Client: The target is a beta-lactamase from unclassified Sulfurovum, possibly just one domain of it: MATLQEAIDAFNNNELELSFKLFHELKSTNDADVLFYIGLHYKEGYGTAVDMDNALYYWKKANNKGSLDAKYRLLEITQTTSQCCKN

The starting minibinder is: SPEAEEAVREIIRRAEKNLELFSNPEAREIFLDFLFDSALEEAASGGDPELAELLREARQEIFHN

Here is the predicted structure of the unmutated complex.
């Protein structure tokens, strides 16, 4: 089984198909960081087609496991529904 | 209160926009649940029962209750 650092290294090396595969191998750990990265891959289309439904699903799970990164991404989405920038 | 009503209108606006980001009814429900849970938590922390009630009513209307 890949380690979290190995998956992150693949992501940072722009090996996005490998990164997506490694994070999915780690999915069974239910690690909050793993779930967050899966959501990020779906949101941005890293190694997979863009899929906002899955991005939301995994980020909600990550948030339930204590991922602050996932919480901020979910909140960021709520802020994009305003007309012009609030700031 | 005007502040509570404005907060609820903003949440409804965000909810309506989020339908455009998601095509799956389950995903829409998950995100709306997060949106309203976050807003209700804030209202409870601030001791604002009017806001909490308005949020519950808006949530029911979005889910057609």
């Amino acid at each position: 089984m890949a380690t979290l650092q190995e998956a992150i290294d693949a992501f940072n090396n722009n090996e996005l198909e490998l990164s997506f595969k490694l994070f999915h191998e780690l999915k069974s750990t239910n690690d909050a960081d793993v779930l967050f990265y899966i959501g990020l891959h779906y949101k941005e289309g890293y190694g997979t087609a863009v899929d906002m439904d899955n991005a939301l699903y995994y980020w909600k799970k990550a948030n339930n496991k204590g991922s602050l990164d996932a919480k901020y991404r979910l909140l960021e989405i709520t802020q994009t529904t305003s007309q012009c920038c609030k700031n | 209160s005007p502040e509570a009503e404005e907060a609820v209108r903003e949440i409804i606006r965000r909810a309506e926009k989020n339908l455009e980001l998601f095509s799956n009814p389950e995903a829409r429900e998950i995100f709306l649940d997060f949106l309203f849970d976050s807003a209700l938590e804030e209202a409870a922390s601030g001791g604002d029962p009017e806001l909490a009630e308005l949020l519950r009513e808006a949530r029911q209307e979005i889910f057609h209750n």

Consultant: Every structure and every change in binding discussed here is computed, and none is measured.

Client: What does I12L do to the binder?

Consultant: It ranks better and becomes the running best. Neither isoleucine nor leucine at this helix 1 position keeps contact with the target. The binder's Asn18 gains a hydrogen bond to the backbone of target Thr80, so the mutation may subtly reposition the helix.

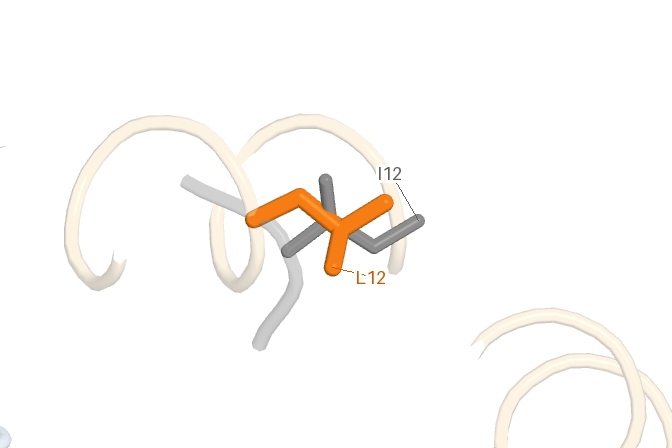
I12L, with no target residue close enough to draw; close-ups show old side chains in gray, new ones in orange and target residues in blue. Throughout, dashed lines are the polar contacts of just the one model drawn; the text goes by what most predictions agree on, which may be fewer bonds.

Client: What about R14G, N24W, A27G and L35I together?

Consultant: That is a large predicted loss, with no reliable placement on the target. Previously, the binder's loop residue Asn24 hydrogen-bonds to target Asp53, and Ala27 rests against that same aspartate. Binder Leu35 meets target Thr78, while Arg14 grazes Thr78 and Gln79. Tryptophan may crowd the loop and glycines may loosen the helices, but the effects cannot be separated.

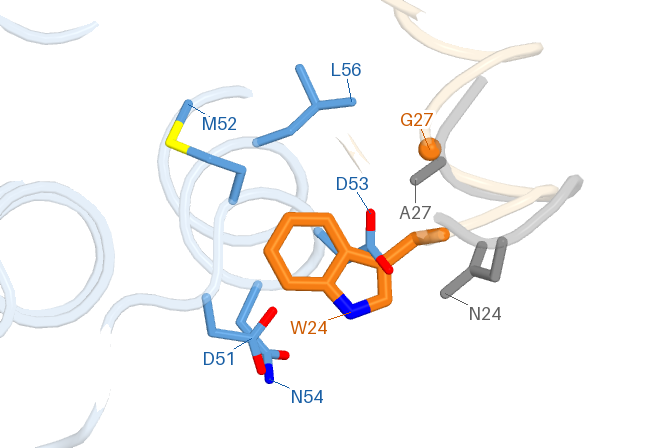
N24W and A27G, overlaid on the earlier pose near target Met52, Asp53 and Leu56.

Client: And E41A?

Consultant: The calculation disfavors it. This helix 2 position has no lasting target contact as glutamate or alanine, so the contacts leave the loss unexplained.

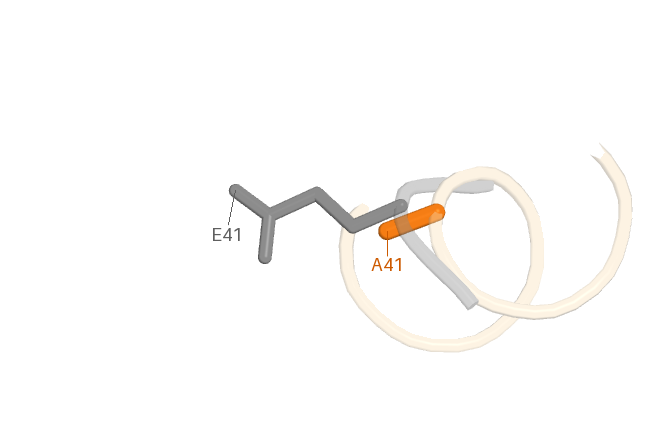
E41A, with no target residue near enough to show.

Client: How do F22Y and F34Y fare?

Consultant: The mutant ranks worse, and its placement is uncertain. In the running best, binder Phe22 lies against target Met52 and Leu56, and Phe34 against Lys60, Leu74, Leu75 and Thr78. Adding hydroxyls to these largely nonpolar contacts may bury polar groups without partners, though either mutation could be responsible.

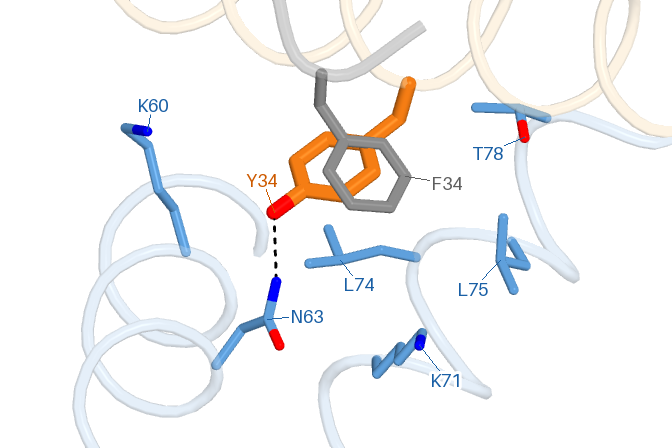
F34Y among target Lys60, Leu74, Leu75 and Thr78.

Client: What happens with N18K, N24S, I30D and F34L?

Consultant: They give a predicted gain, and all four enter the running best. Binder Asp30 forms a salt bridge with target Lys60, where isoleucine offered nonpolar contact with Lys60 and Leu56. Ser24 preserves the hydrogen bonds to target Asp53. Lys18 touches target Gln79, giving up the asparagine's bonds to the Ile77 and Thr80 backbone.

Binder Leu34 only brushes the surface, and contacts from Lys17 to target Thr81 and from Phe31 to target Leu56 disappear. The new charge pair plausibly outweighs these losses, but no mutant isolates it.

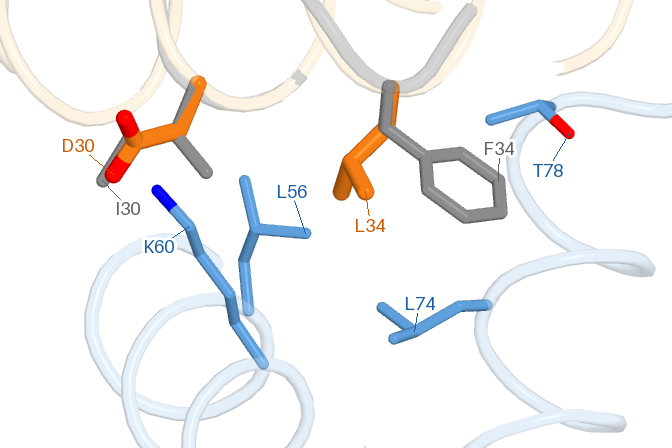
F34L and I30D near target Leu56, Lys60, Leu74 and Thr78, with the old binder overlaid on the new pose.

Client: What does S23L do?

Consultant: It is predicted to diminish binding sharply, leaving no dependable pose. Binder Ser23 hydrogen-bonds to target Asp53 through both backbone and side chain. Leucine puts a bulky, greasy group beside that carboxylate, which probably disrupts the loop's fit.

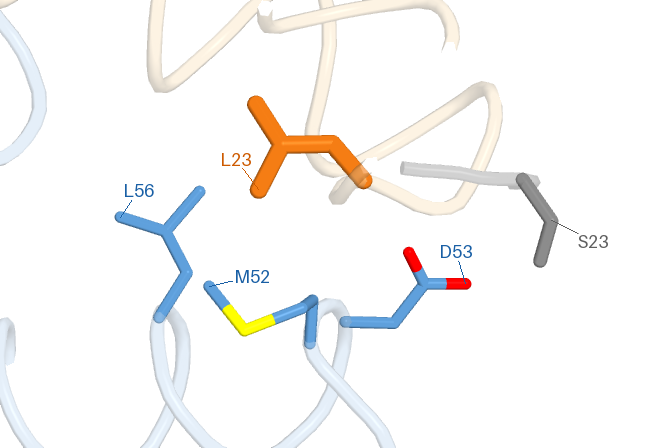
S23L, overlaid on the earlier pose beside target Met52, Asp53 and Leu56.

Client: And F22R, S23N, L34I and E42A?

Consultant: The combination is computed to be strongly unfavorable, and the complex becomes uncertain. Binder Phe22 had covered target Met52 and Leu56, and Ser23 had bonded to Asp53, whereas Leu34 and Glu42 made only glancing contacts. A charged arginine on that hydrophobic patch is a likely culprit, though unproven.

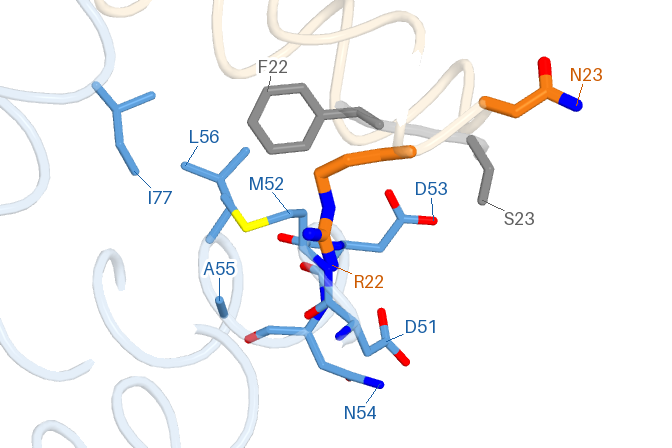
F22R and S23N, overlaid on the earlier pose near target Met52, Asp53 and Leu56.

Client: What if S23N is paired with E42V?

Consultant: The ranking is essentially unchanged, so neither is kept. Binder Asn23 retains the backbone hydrogen bond to target Asp53 but loses the side-chain one, and Val42 drops a faint contact with target Thr80 and Thr81. Position 23 apparently accepts another compact polar residue, so S23N alone is unlikely to explain the previous mutant.

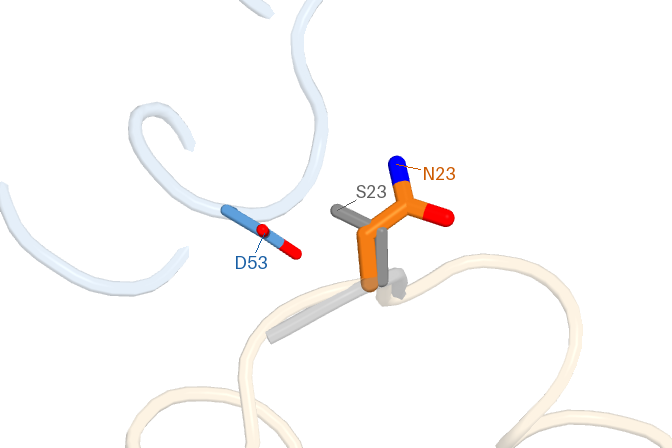
S23N beside target Asp53.

Client: How about S38V?

Consultant: It is computed to be neutral and is not retained. In helix 2, valine keeps the serine's contact with target Thr80 and adds Leu75, while binder Leu34 settles against target Leu74 and Thr78. The extra contact brings no predicted benefit.

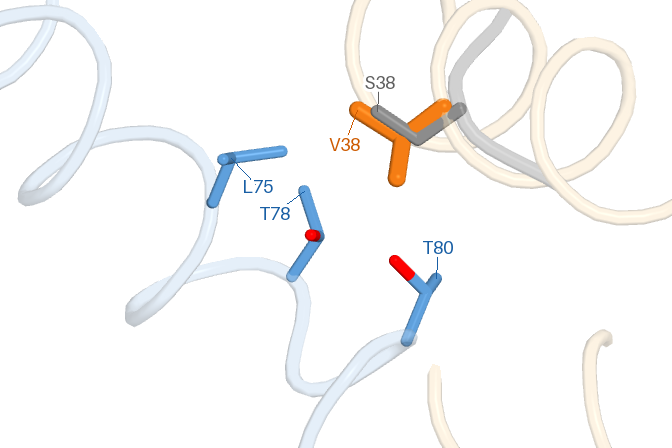
S38V near target Leu75, Thr78 and Thr80.

Client: And A44R?

Consultant: It ranks about the same, and the running best stands. Neither side chain at this helix 2 position engages the target, which fits the lack of effect.

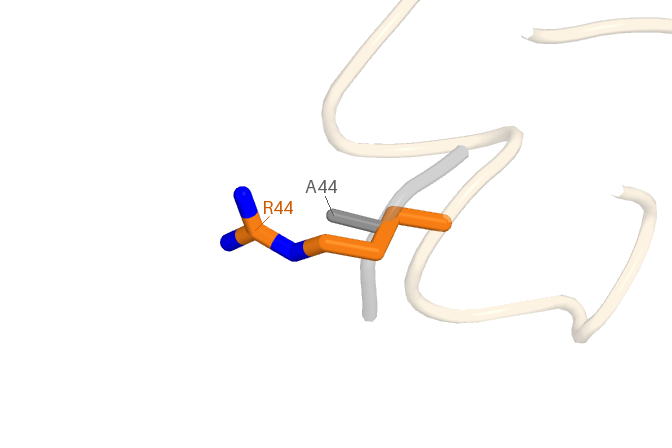
A44R, with no target residue within drawing range.

Client: What comes of E29Y with F63L?

Consultant: The calculation favors the pair, and both are carried forward. Binder positions 29, in helix 2, and 63, in helix 3, have no persistent target contact before or after. An effect on the binder's own fold is possible, but the interface offers no explanation.

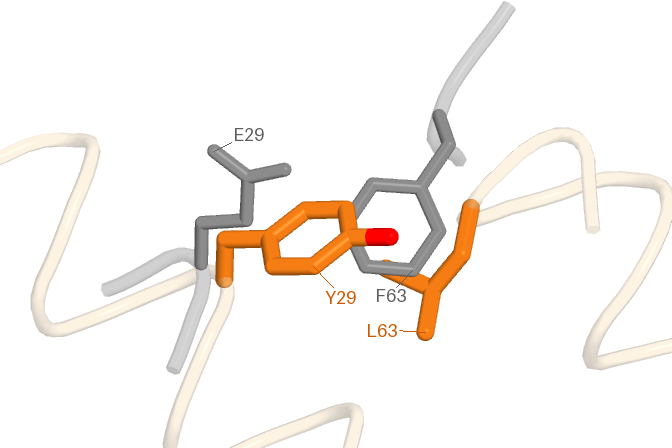
E29Y and F63L, with no target residue close enough to appear.

Client: What about A27K, D30H, F31Y and S38H?

Consultant: This mutant ranks far worse and has no trustworthy pose. It replaces binder Asp30, the salt-bridge partner of target Lys60, and adds a hydroxyl to Phe31, which sits against target Ile77 and Thr78. It also enlarges binder Ala27, next to target Asp53, and Ser38, which skims Leu75 and Thr78. Lost charge pairing and crowding could both contribute.

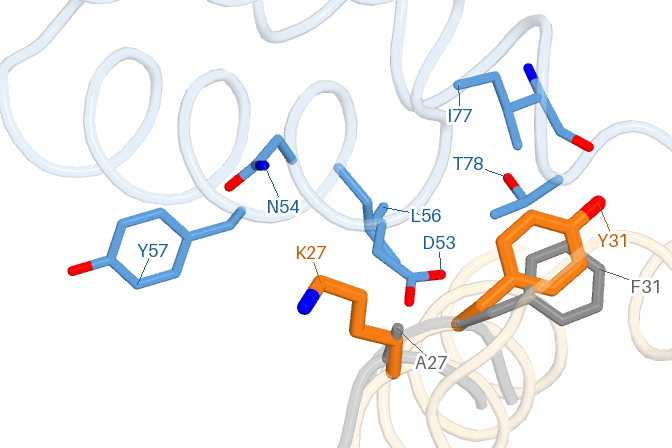
F31Y and A27K, overlaid on the earlier pose near target Asp53, Leu56, Ile77 and Thr78.

Client: What does L32K do?

Consultant: It produces a large predicted loss. Neither residue holds a target contact, yet binder Ser24 loses a hydrogen bond to target Asp53. Leu32 may support helix 2 from within the binder, so that a charge there disturbs the neighboring loop.

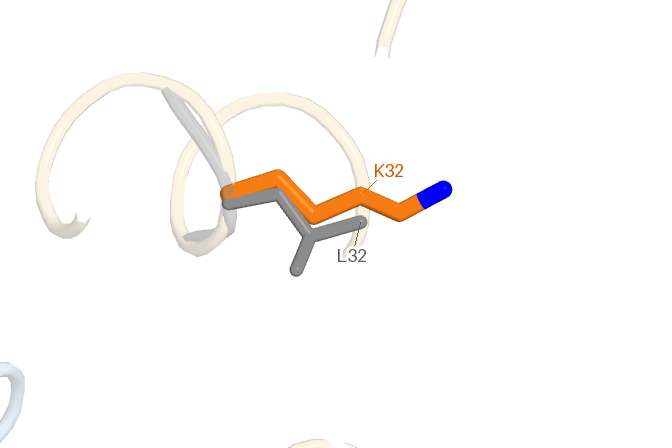
L32K, with no target residue nearby to draw.

Client: And A15S with K18E?

Consultant: They are heavily disfavored by the calculation. In the running best, binder Lys18 now hydrogen-bonds to the backbone of target Ile77 and Gln79, and Ala15 lightly touches Thr80. Both positions lose their contacts. Glutamate cannot donate hydrogen bonds to backbone carbonyls as lysine can, which may explain much of the loss, although Ser15 could share the blame.

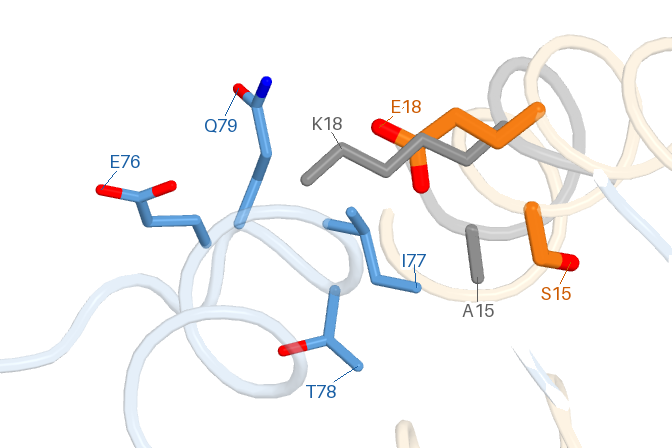
K18E and A15S near target Glu76, Ile77, Thr78 and Gln79.

Client: How do L21I, F31H, L34Q and L35F turn out?

Consultant: They are predicted to diminish binding greatly, and no convincing pose emerges. All four original side chains touch the target: Leu21 at Met52, Phe31 at Ile77 and Thr78, Leu34 at Lys60, and Leu35 at Thr78 and Thr80. Histidine and glutamine make this hydrophobic face more polar, a plausible cause that this mutant cannot single out.

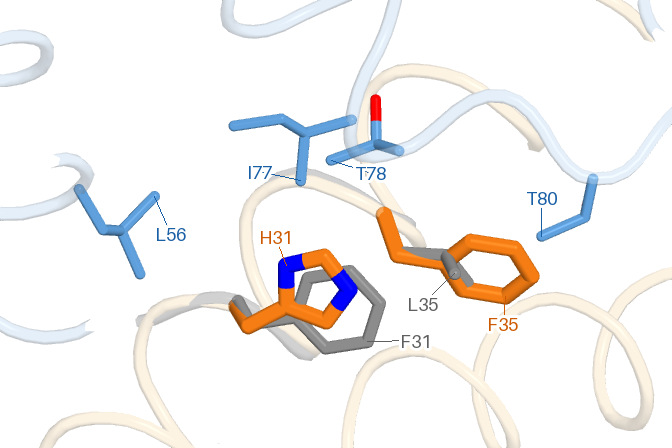
L35F and F31H, overlaid on the earlier pose near target Leu56, Ile77, Thr78 and Thr80.

Client: What about L35F with S38V?

Consultant: The calculation sees little difference, and neither is adopted. Binder Phe35 keeps target Thr78 but loses Thr80, while Val38 rests on Thr78 and Leu34 gains target Leu74. The contacts seem to be redistributed without net benefit.

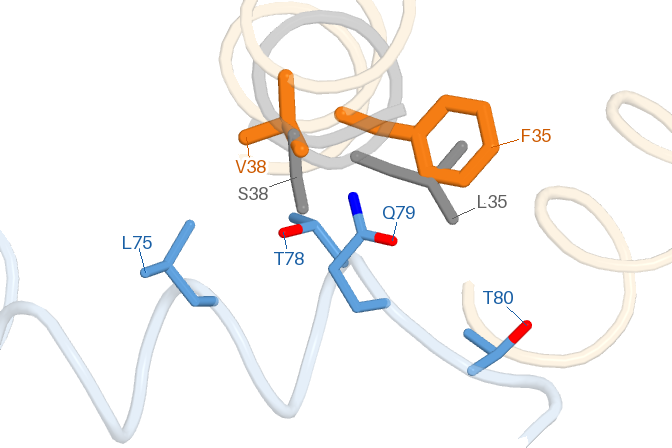
L35F and S38V beside target Leu75, Thr78, Gln79 and Thr80.

Client: And L35F with N65Q?

Consultant: It ranks level with the running best, which stays. Binder Phe35 meets target Thr78 and Thr80 just as leucine does, and the terminal residue 65 stays off the interface either way. Position 35 appears to accept either hydrophobic side chain.

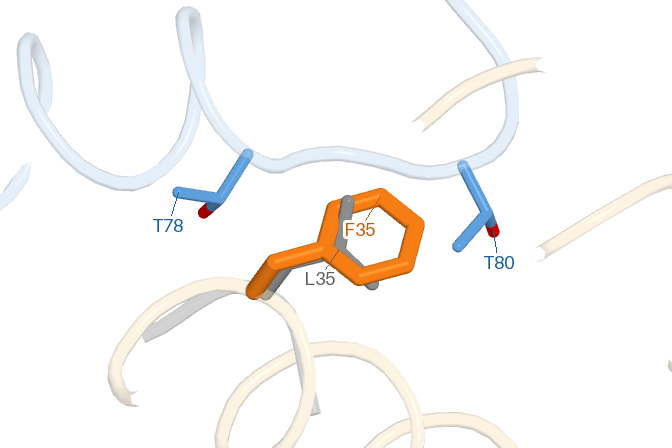
L35F against target Thr78 and Thr80.

Client: Which design comes out on top?

Consultant: The one carrying I12L, N18K, N24S, E29Y, I30D, F34L and F63L. It ranks far better than the start, and its interface is predicted with confidence.

Its sequence is: SPEAEEAVREILRRAEKKLELFSSPEARYDFLDLLFDSALEEAASGGDPELAELLREARQEILHN

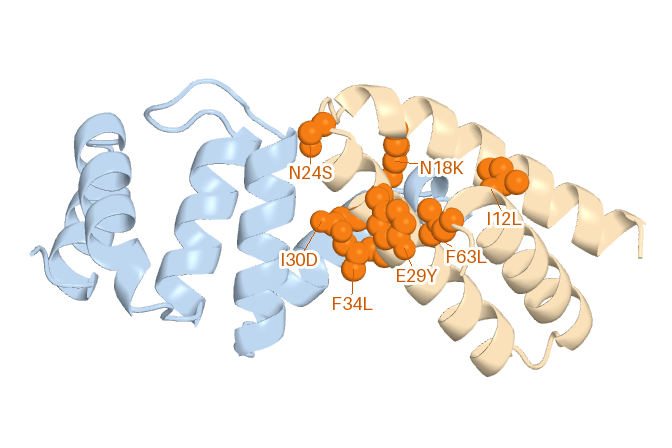
The final complex, with the target in pale blue, the binder in pale orange and side chains that differ from the start as orange spheres.

Client: So what does this target want from a binder?

Consultant: The predictions favor a compact polar loop at target Asp53, with binder Ser23 and Ser24 supplying hydrogen bonds and a small Ala27 alongside. Asparagine also appears acceptable at 23 or 24. Next door, binder Leu21 and Phe22 give hydrophobic cover to target Met52, with Phe22 also reaching Leu56.

Along helix 2, they favor Asp30 opposite target Lys60, nonpolar Leu34 beside that lysine, Phe31 against Ile77 and Thr78, and leucine or phenylalanine at 35 against Thr78 and Thr80. From helix 1, the donors Arg14 and Lys18 reach the target backbone at Ile77, Gln79 and Thr80.

The clearest things to avoid are leucine at binder position 23, lysine at 32 and alanine at 41. Combined mutations also caution against an acid at 18 and more polar groups at 22, 31 and 34. Extra contact at 38 earns no predicted gain, while positions away from the target can shift the ranking in either direction.